Tuning a nanobody against formate dehydrogenase subunit delta

The target is the delta subunit of a formate dehydrogenase from Gammaproteobacteria, possibly just one domain of it, and the binder is a 125-residue nanobody. All structures and binding effects here are computed predictions, not measurements.

Target sequence: MSEQQLSNLIKMLEQIIANNLHQGEAAEVAEVAATHVHNFWARSMKQLIINLANTHPEQLSTVALQAVVLLQAKSVGQPASFNP

Starting nanobody: QVQLQESGGGLVQPGGSLRLSCAASGLTFSDYVMGWFRQAPGKEREFVAMISWSRGYTDYADSVKGRFTISRDNGKNTVYLQMDSLKPEDTAVYYCAAFGYTPDGDGGFGLLESWGQGTQVTVSS

The site is mostly helical, combining greasy target residues such as Leu65, Val69 and Leu70 with polar ones such as Glu31, Asn54, Gln72 and Lys74. The nanobody meets it with all three binding loops (CDR1 to CDR3) and some framework. Numbering runs sequentially along each chain, not by an antibody scheme. Each candidate is built from the incumbent, the best design so far, and compared with it.

Better, worse or a tie: Gly100Asn with Gly110Ser? Worse, by prediction. Both CDR3 glycines only graze the target, Gly100 at Val69 and Gly110 at Ala53 and Asn54. The candidate has no reliable modelled pose. Glycine fits tight spaces and unusual turns, so either new side chain might be the obstacle.

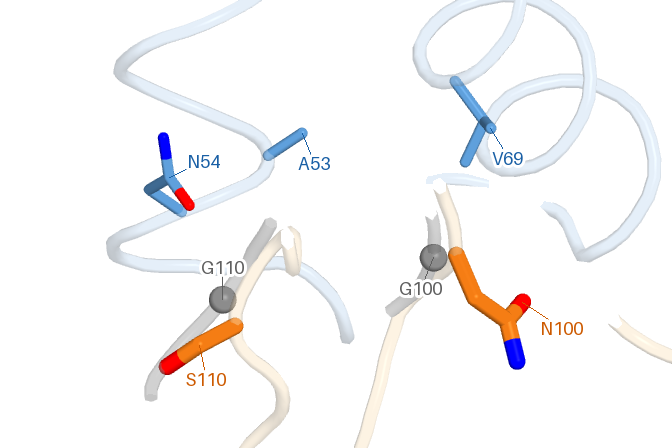
Gly100Asn and Gly110Ser near the target's Ala53, Asn54 and Val69, with old side chains gray, new ones orange and target residues blue. Each close-up shows one of several predicted models, with close polar atoms joined by dashes; the discussion ignores those that don't recur across predictions.

Does Gly100His with Tyr101Leu make the nanobody bind better? No, predicted binding falls. The binder's Tyr101, in CDR3, rests against the target's Leu65. Leucine shortens that side chain while histidine adds bulk next door. The resulting placement is uncertain, and the two effects cannot be separated.

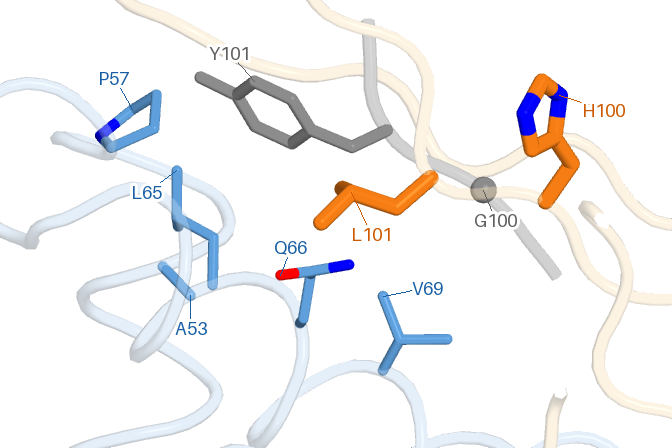
Gly100His and Tyr101Leu with the target's Ala53, Pro57, Leu65, Gln66 and Val69.

Is it fair to say that Leu112Ser outperforms the incumbent? No, the predictions are on par. Leucine and serine alike merely brush the target's Gln72, so this CDR3 position seems to contribute little. A hydrogen bond appears between the binder's Tyr57 and the target's Lys74, without evident benefit.

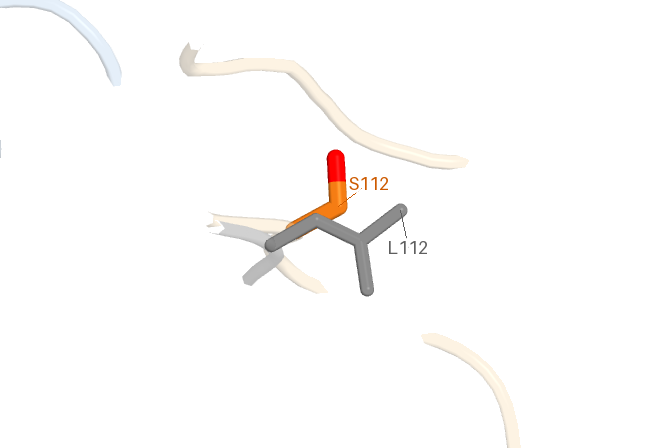
Leu112Ser, with no target residue close enough to be drawn.

Where does Phe99Leu with Glu113Gln land? Its predicted binding is worse. In the incumbent's CDR3, Phe99 covers the target's Gln72, Ala73 and Val76, and Glu113 hydrogen-bonds to Gln72. The pair removes a broad ring and a charge, and no dependable pose remains to show which matters.

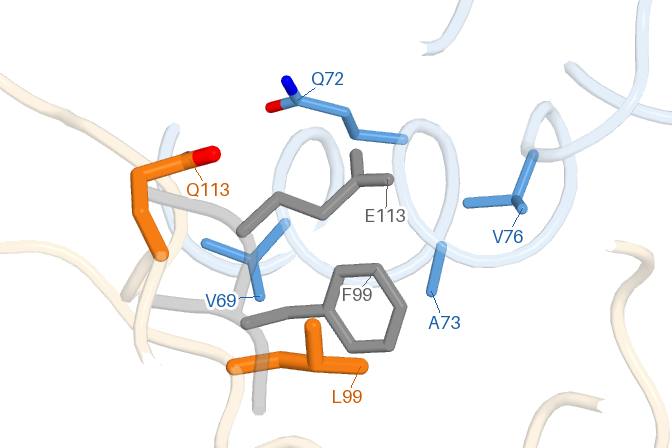
Phe99Leu and Glu113Gln with the target's Val69, Gln72, Ala73 and Val76.

Do Gly100Tyr and Leu111Phe improve binding? No, it is expected to weaken. The binder's Leu111, in CDR3, nestles against the target's Ala53, Asn54 and Gln72, and its backbone hydrogen-bonds to Asn54. Two new aromatic rings may overcrowd the loop, though the modelled complex is too uncertain to tell.

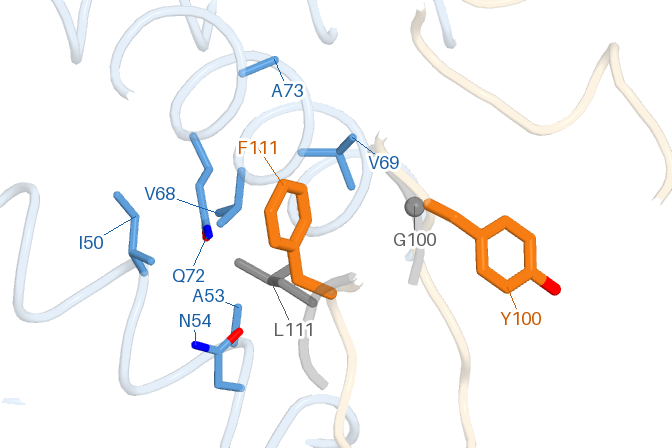
Gly100Tyr and Leu111Phe with the target's Ile50, Ala53, Asn54, Val68, Val69, Gln72 and Ala73.

Would Leu111Thr alone beat the incumbent? No, it is predicted to be far worse, and it finds no convincing pose. Threonine is shorter, more polar and branched next to the backbone. The target surface around Ala53 probably needs leucine's particular shape and greasy reach.

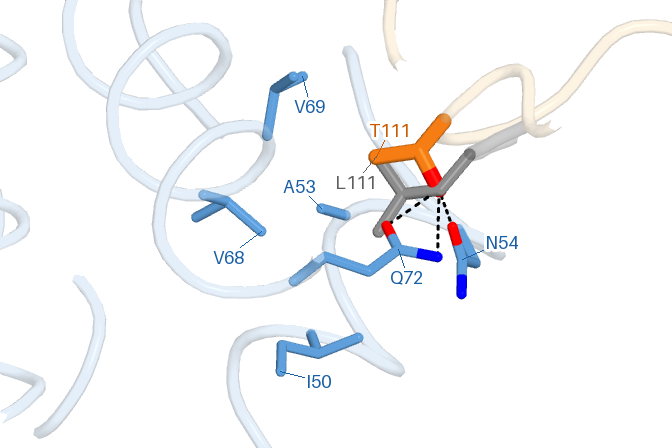
Leu111Thr with the target's Ile50, Ala53, Asn54, Val68, Val69 and Gln72.

How does Gly110Thr rate: better, worse or level? Far worse, in the prediction. The glycine hardly meets the target's Ala53 and Asn54, yet replacing it leaves the binding mode unresolved. It likely supplies clearance or a backbone shape that threonine cannot, so a faint contact need not mean a free position.

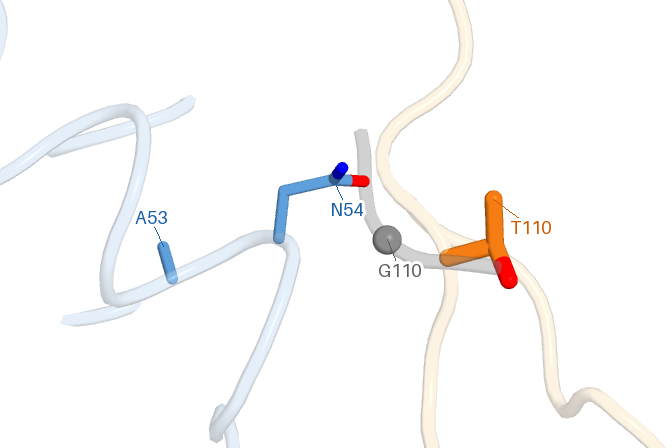
Gly110Thr beside the target's Ala53 and Asn54.

Does Glu113Thr strengthen binding? No, computed binding stays about the same. The hydrogen bond to the target's Gln72 fades to a light touch, and the binder's Phe99 also leaves Gln72. Meanwhile its Tyr101 picks up the target's Gln66, and its Leu111 picks up Val69. Either these offset the losses or that hydrogen bond is worth little.

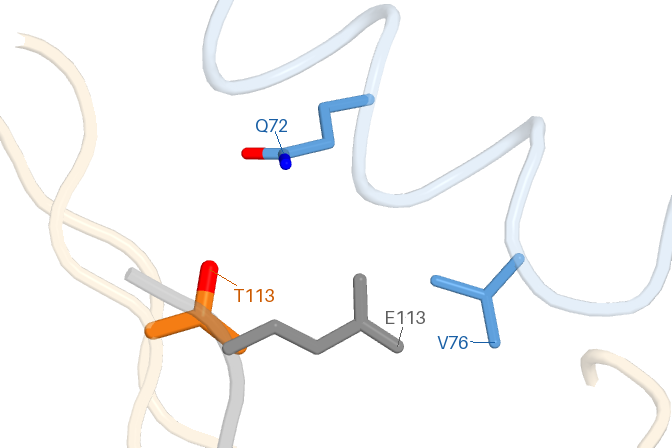
Glu113Thr with the target's Gln72 and Val76.

Can we say that Ser52Lys with Leu111Val outdoes the incumbent? No, it is predicted to underperform. Ser52, in CDR2, has no lasting target contact, whereas Leu111 lies against the target's Ala53, Asn54 and Gln72. Valine is greasy but may be too short. With no trustworthy pose, the lysine could also be responsible.

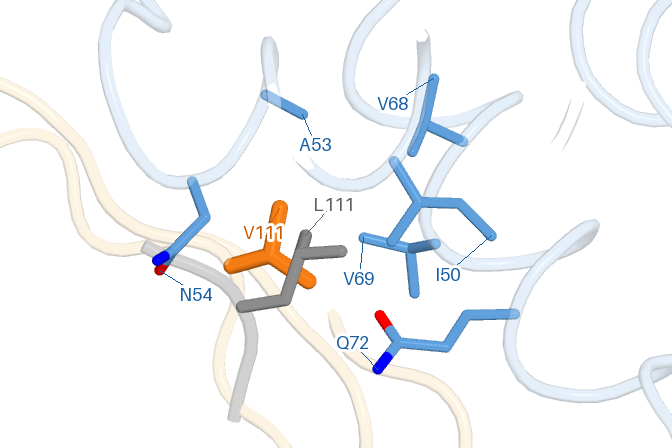
Leu111Val with the target's Ile50, Ala53, Asn54, Val68, Val69 and Gln72.

What is the verdict on Leu111Lys with Leu112Tyr? Predicted binding is far worse, with no settled placement. The binder's Leu112 only skims the target's Gln72 and tolerates serine, so suspicion falls on a charge replacing the well-packed Leu111. The bulky tyrosine is not tested alone, however.

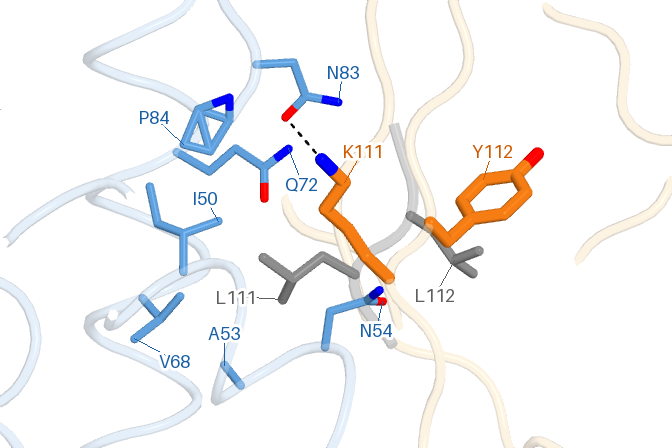
Leu111Lys and Leu112Tyr with the target's Ile50, Ala53, Asn54, Val68, Gln72, Asn83 and Pro84.

Does Glu113Tyr help the nanobody bind? No, modelled binding drops and the pose becomes doubtful. Threonine gives up the hydrogen bond to the target's Gln72 at no apparent cost, so the ring's bulk is the likelier trouble.

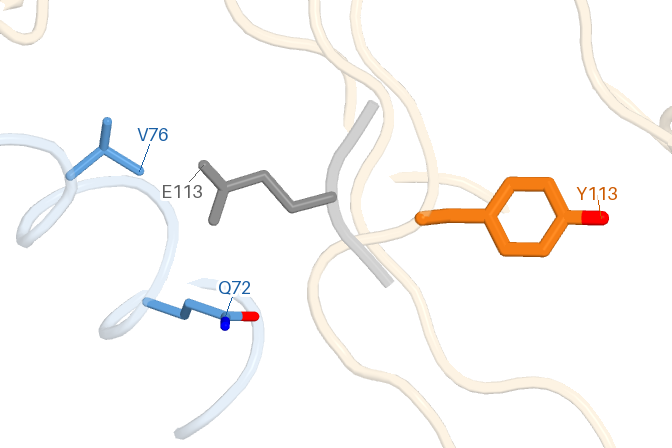
Glu113Tyr with the target's Gln72 and Val76.

Is it true that Tyr57Gly surpasses the incumbent? No, they are predicted to perform alike. This CDR2 tyrosine leans on the target's Glu28 and Glu31, while glycine keeps just a trace of contact with Glu31. The ring apparently earns little against these acidic residues.

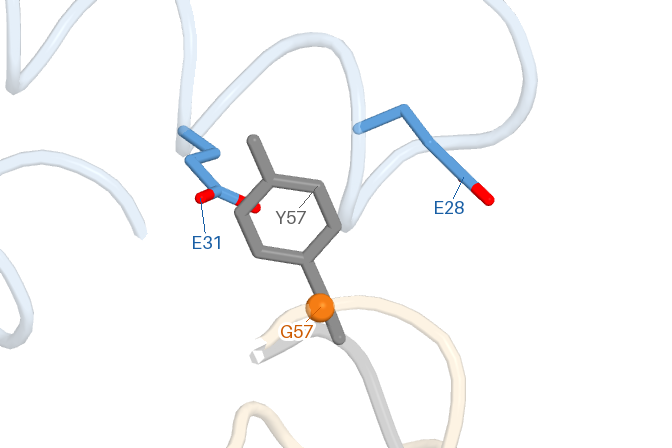
Tyr57Gly with the target's Glu28 and Glu31.

Gain, loss or draw: Asp59Lys with Glu113Tyr? A large predicted loss, without a credible pose. The binder's Asp59, in CDR2, forms a salt bridge with the target's Lys74, and lysine would turn attraction into repulsion. Since Glu113Tyr alone costs less, the charge reversal probably adds damage.

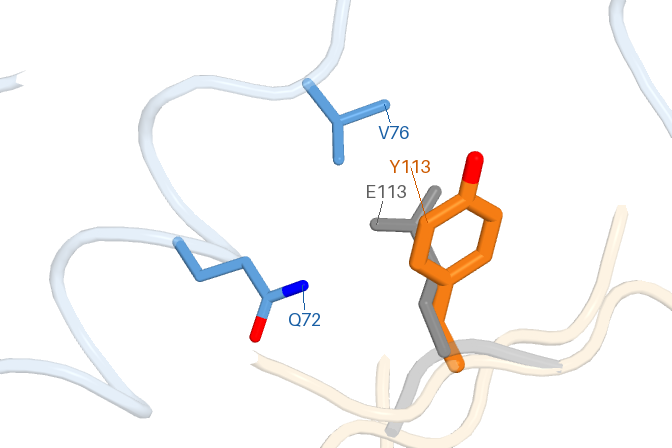
Glu113Tyr with the target's Gln72 and Val76, the candidate laid onto the earlier design's pose.

Do Tyr57His and Phe99Leu raise affinity? No, predicted affinity declines, and the model cannot place the candidate with confidence. Position 57 can shed its side chain harmlessly, and Phe99Leu now features in two losses. That points to Phe99's packing on the target's Gln72, Ala73 and Val76, without isolating it.

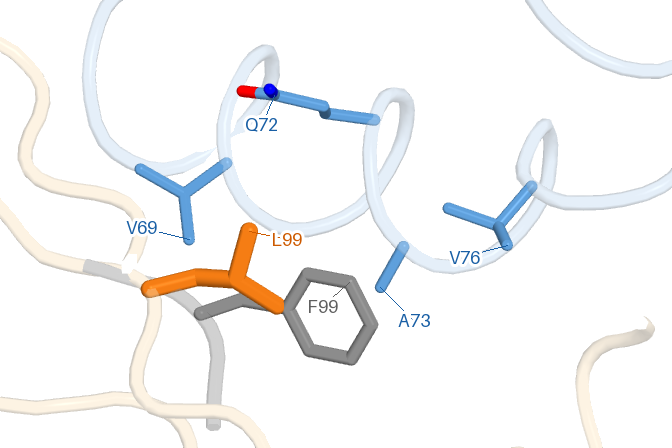
Phe99Leu with the target's Val69, Gln72, Ala73 and Val76.

Does Gly110Val with Leu111Glu come out ahead of the incumbent? No, it is predicted to fall far behind, with its pose undetermined. Valine branches like the threonine already tried at 110, and glutamate puts a charge where leucine meets the target's Ala53, Asn54 and Gln72. Either could suffice.

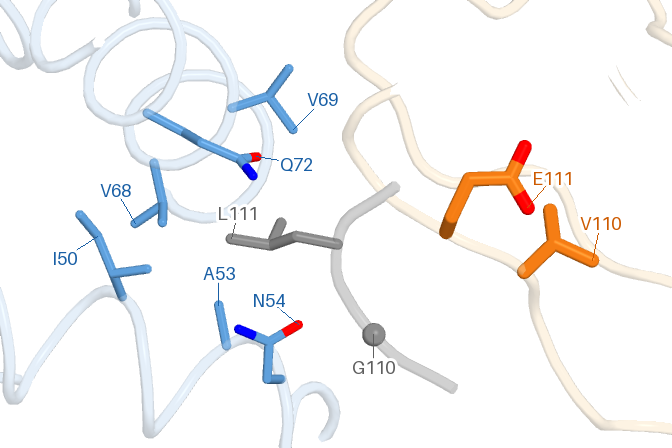
Gly110Val and Leu111Glu with the target's Ile50, Ala53, Asn54, Val68, Val69 and Gln72, the candidate laid onto the earlier design's pose.

Better, worse or a tie: Tyr57Ile with Glu113Gln? Better, by prediction, and after a run that has left the starting design in place, this pair becomes the incumbent. Isoleucine keeps the contacts with the target's Glu28 and Glu31 and adds Ala27, a natural partner for a greasy side chain. Gln113 packs against the target's Gln72 instead of hydrogen-bonding, while the binder's Tyr101 slips off Leu65. Neither substitution can claim the gain alone, but Glu113Gln is evidently tolerable, which casts more suspicion on Phe99Leu.

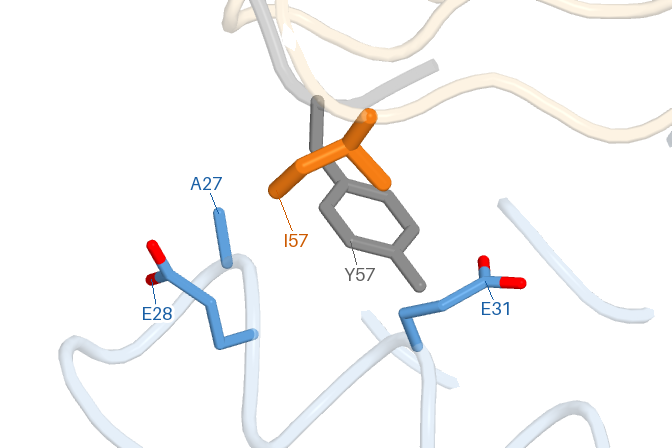
Tyr57Ile with the target's Ala27, Glu28 and Glu31.

Do Thr102Ser and Pro103Lys make the nanobody bind better? Yes, predicted binding rises sharply, and both are kept. Neither original CDR3 residue holds a steady target contact. Now Ser102 grazes the target's Pro57, while Lys103 lies along Pro57 and Leu65 and hydrogen-bonds to the backbone of Leu60. Lysine plausibly suits this spot because it has a long greasy stem and a hydrogen-bonding tip, though the two substitutions are only tested together. The binder's Tyr101 also regains Leu65, and its Gln113 lets go of Gln72.

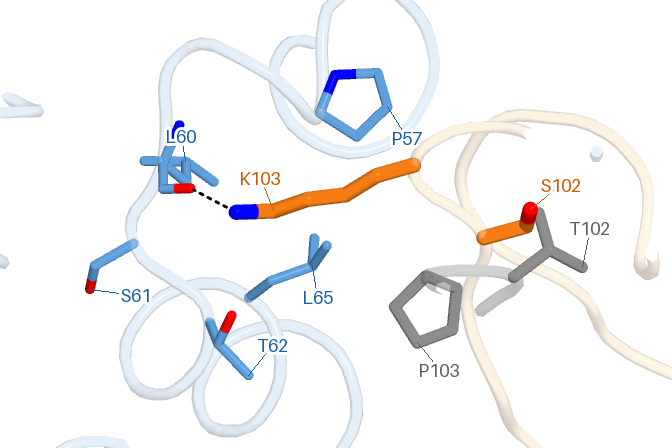
Thr102Ser and Pro103Lys with the target's Pro57, Leu60, Ser61, Thr62 and Leu65, the old binder laid onto the new pose.

Is it fair to say that Phe109Pro outperforms the incumbent? Yes, it is predicted to, and it is carried forward. This CDR3 phenylalanine packs against the target's Thr55 and Pro57, whereas proline just brushes Asn54. The gains lie elsewhere: the binder's Gly110 forms a backbone-to-backbone hydrogen bond with Asn54, and its Tyr101 reaches Thr62 and hydrogen-bonds to Gln66, although Phe99 loses Gln72. Proline may hold the loop in a shape that serves its neighbours.

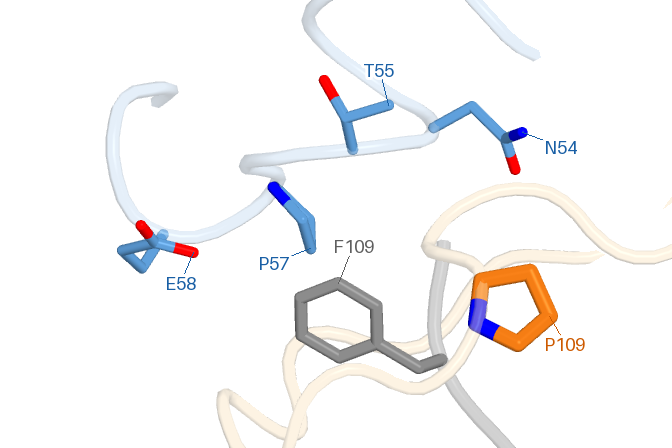
Phe109Pro with the target's Asn54, Thr55, Pro57 and Glu58.

Where does Tyr101Ser with Leu111Gln land? Far worse in predicted binding, with no reliable pose. By now the binder's Tyr101 spans the target's Thr62, Leu65, Gln66 and Val69, and its Leu111 sits among Ile50, Ala53, Asn54, Val68 and Gln72. Shrinking one and making the other polar probably undermines two anchors at once.

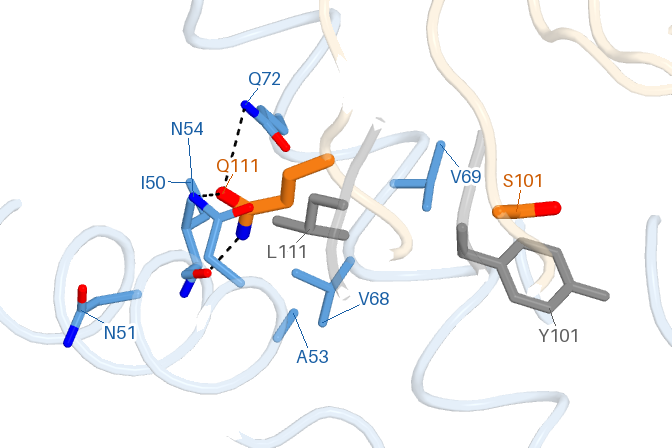
Tyr101Ser and Leu111Gln with the target's Ile50, Asn51, Ala53, Asn54, Val68, Val69 and Gln72.

The best design overall carries Tyr57Ile, Thr102Ser, Pro103Lys, Phe109Pro and Glu113Gln. It is predicted to bind far better than the start, with a confidently modelled interface.

Final nanobody: QVQLQESGGGLVQPGGSLRLSCAASGLTFSDYVMGWFRQAPGKEREFVAMISWSRGITDYADSVKGRFTISRDNGKNTVYLQMDSLKPEDTAVYYCAAFGYSKDGDGGPGLLQSWGQGTQVTVSS

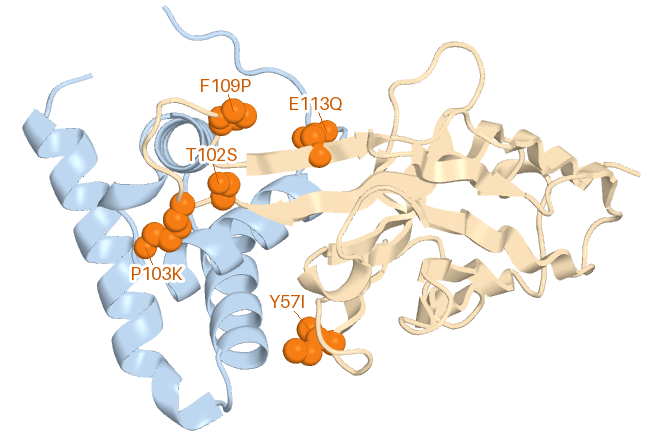
The whole final complex, with the target pale blue, the binder pale orange and side chains that differ from the start as orange spheres.

So what does this target want? The predictions favor a CDR3 with leucine at 111 against the target's Ile50, Ala53 and Val68, glycine at 110 beside Asn54, and proline at 109. They also favor a long, hydrogen-bonding lysine at 103, paired with serine at 102, and probably aromatic rings at 99 and 101. In CDR2, they favor isoleucine at 57, alongside glutamine at CDR3's 113, and an acidic residue at 59 facing the target's Lys74, despite nearby Glu31. The binder's Val33, Met50 and Trp53 cover the target's Leu70 region, and its framework Phe37 and Trp115 cover Val76, though none of these is varied.

The predictions argue against replacing Leu111 or Gly110, a bulky ring at 113 and a positive charge at 59. Gly100 also seems best left alone, although it is only ever changed alongside another residue.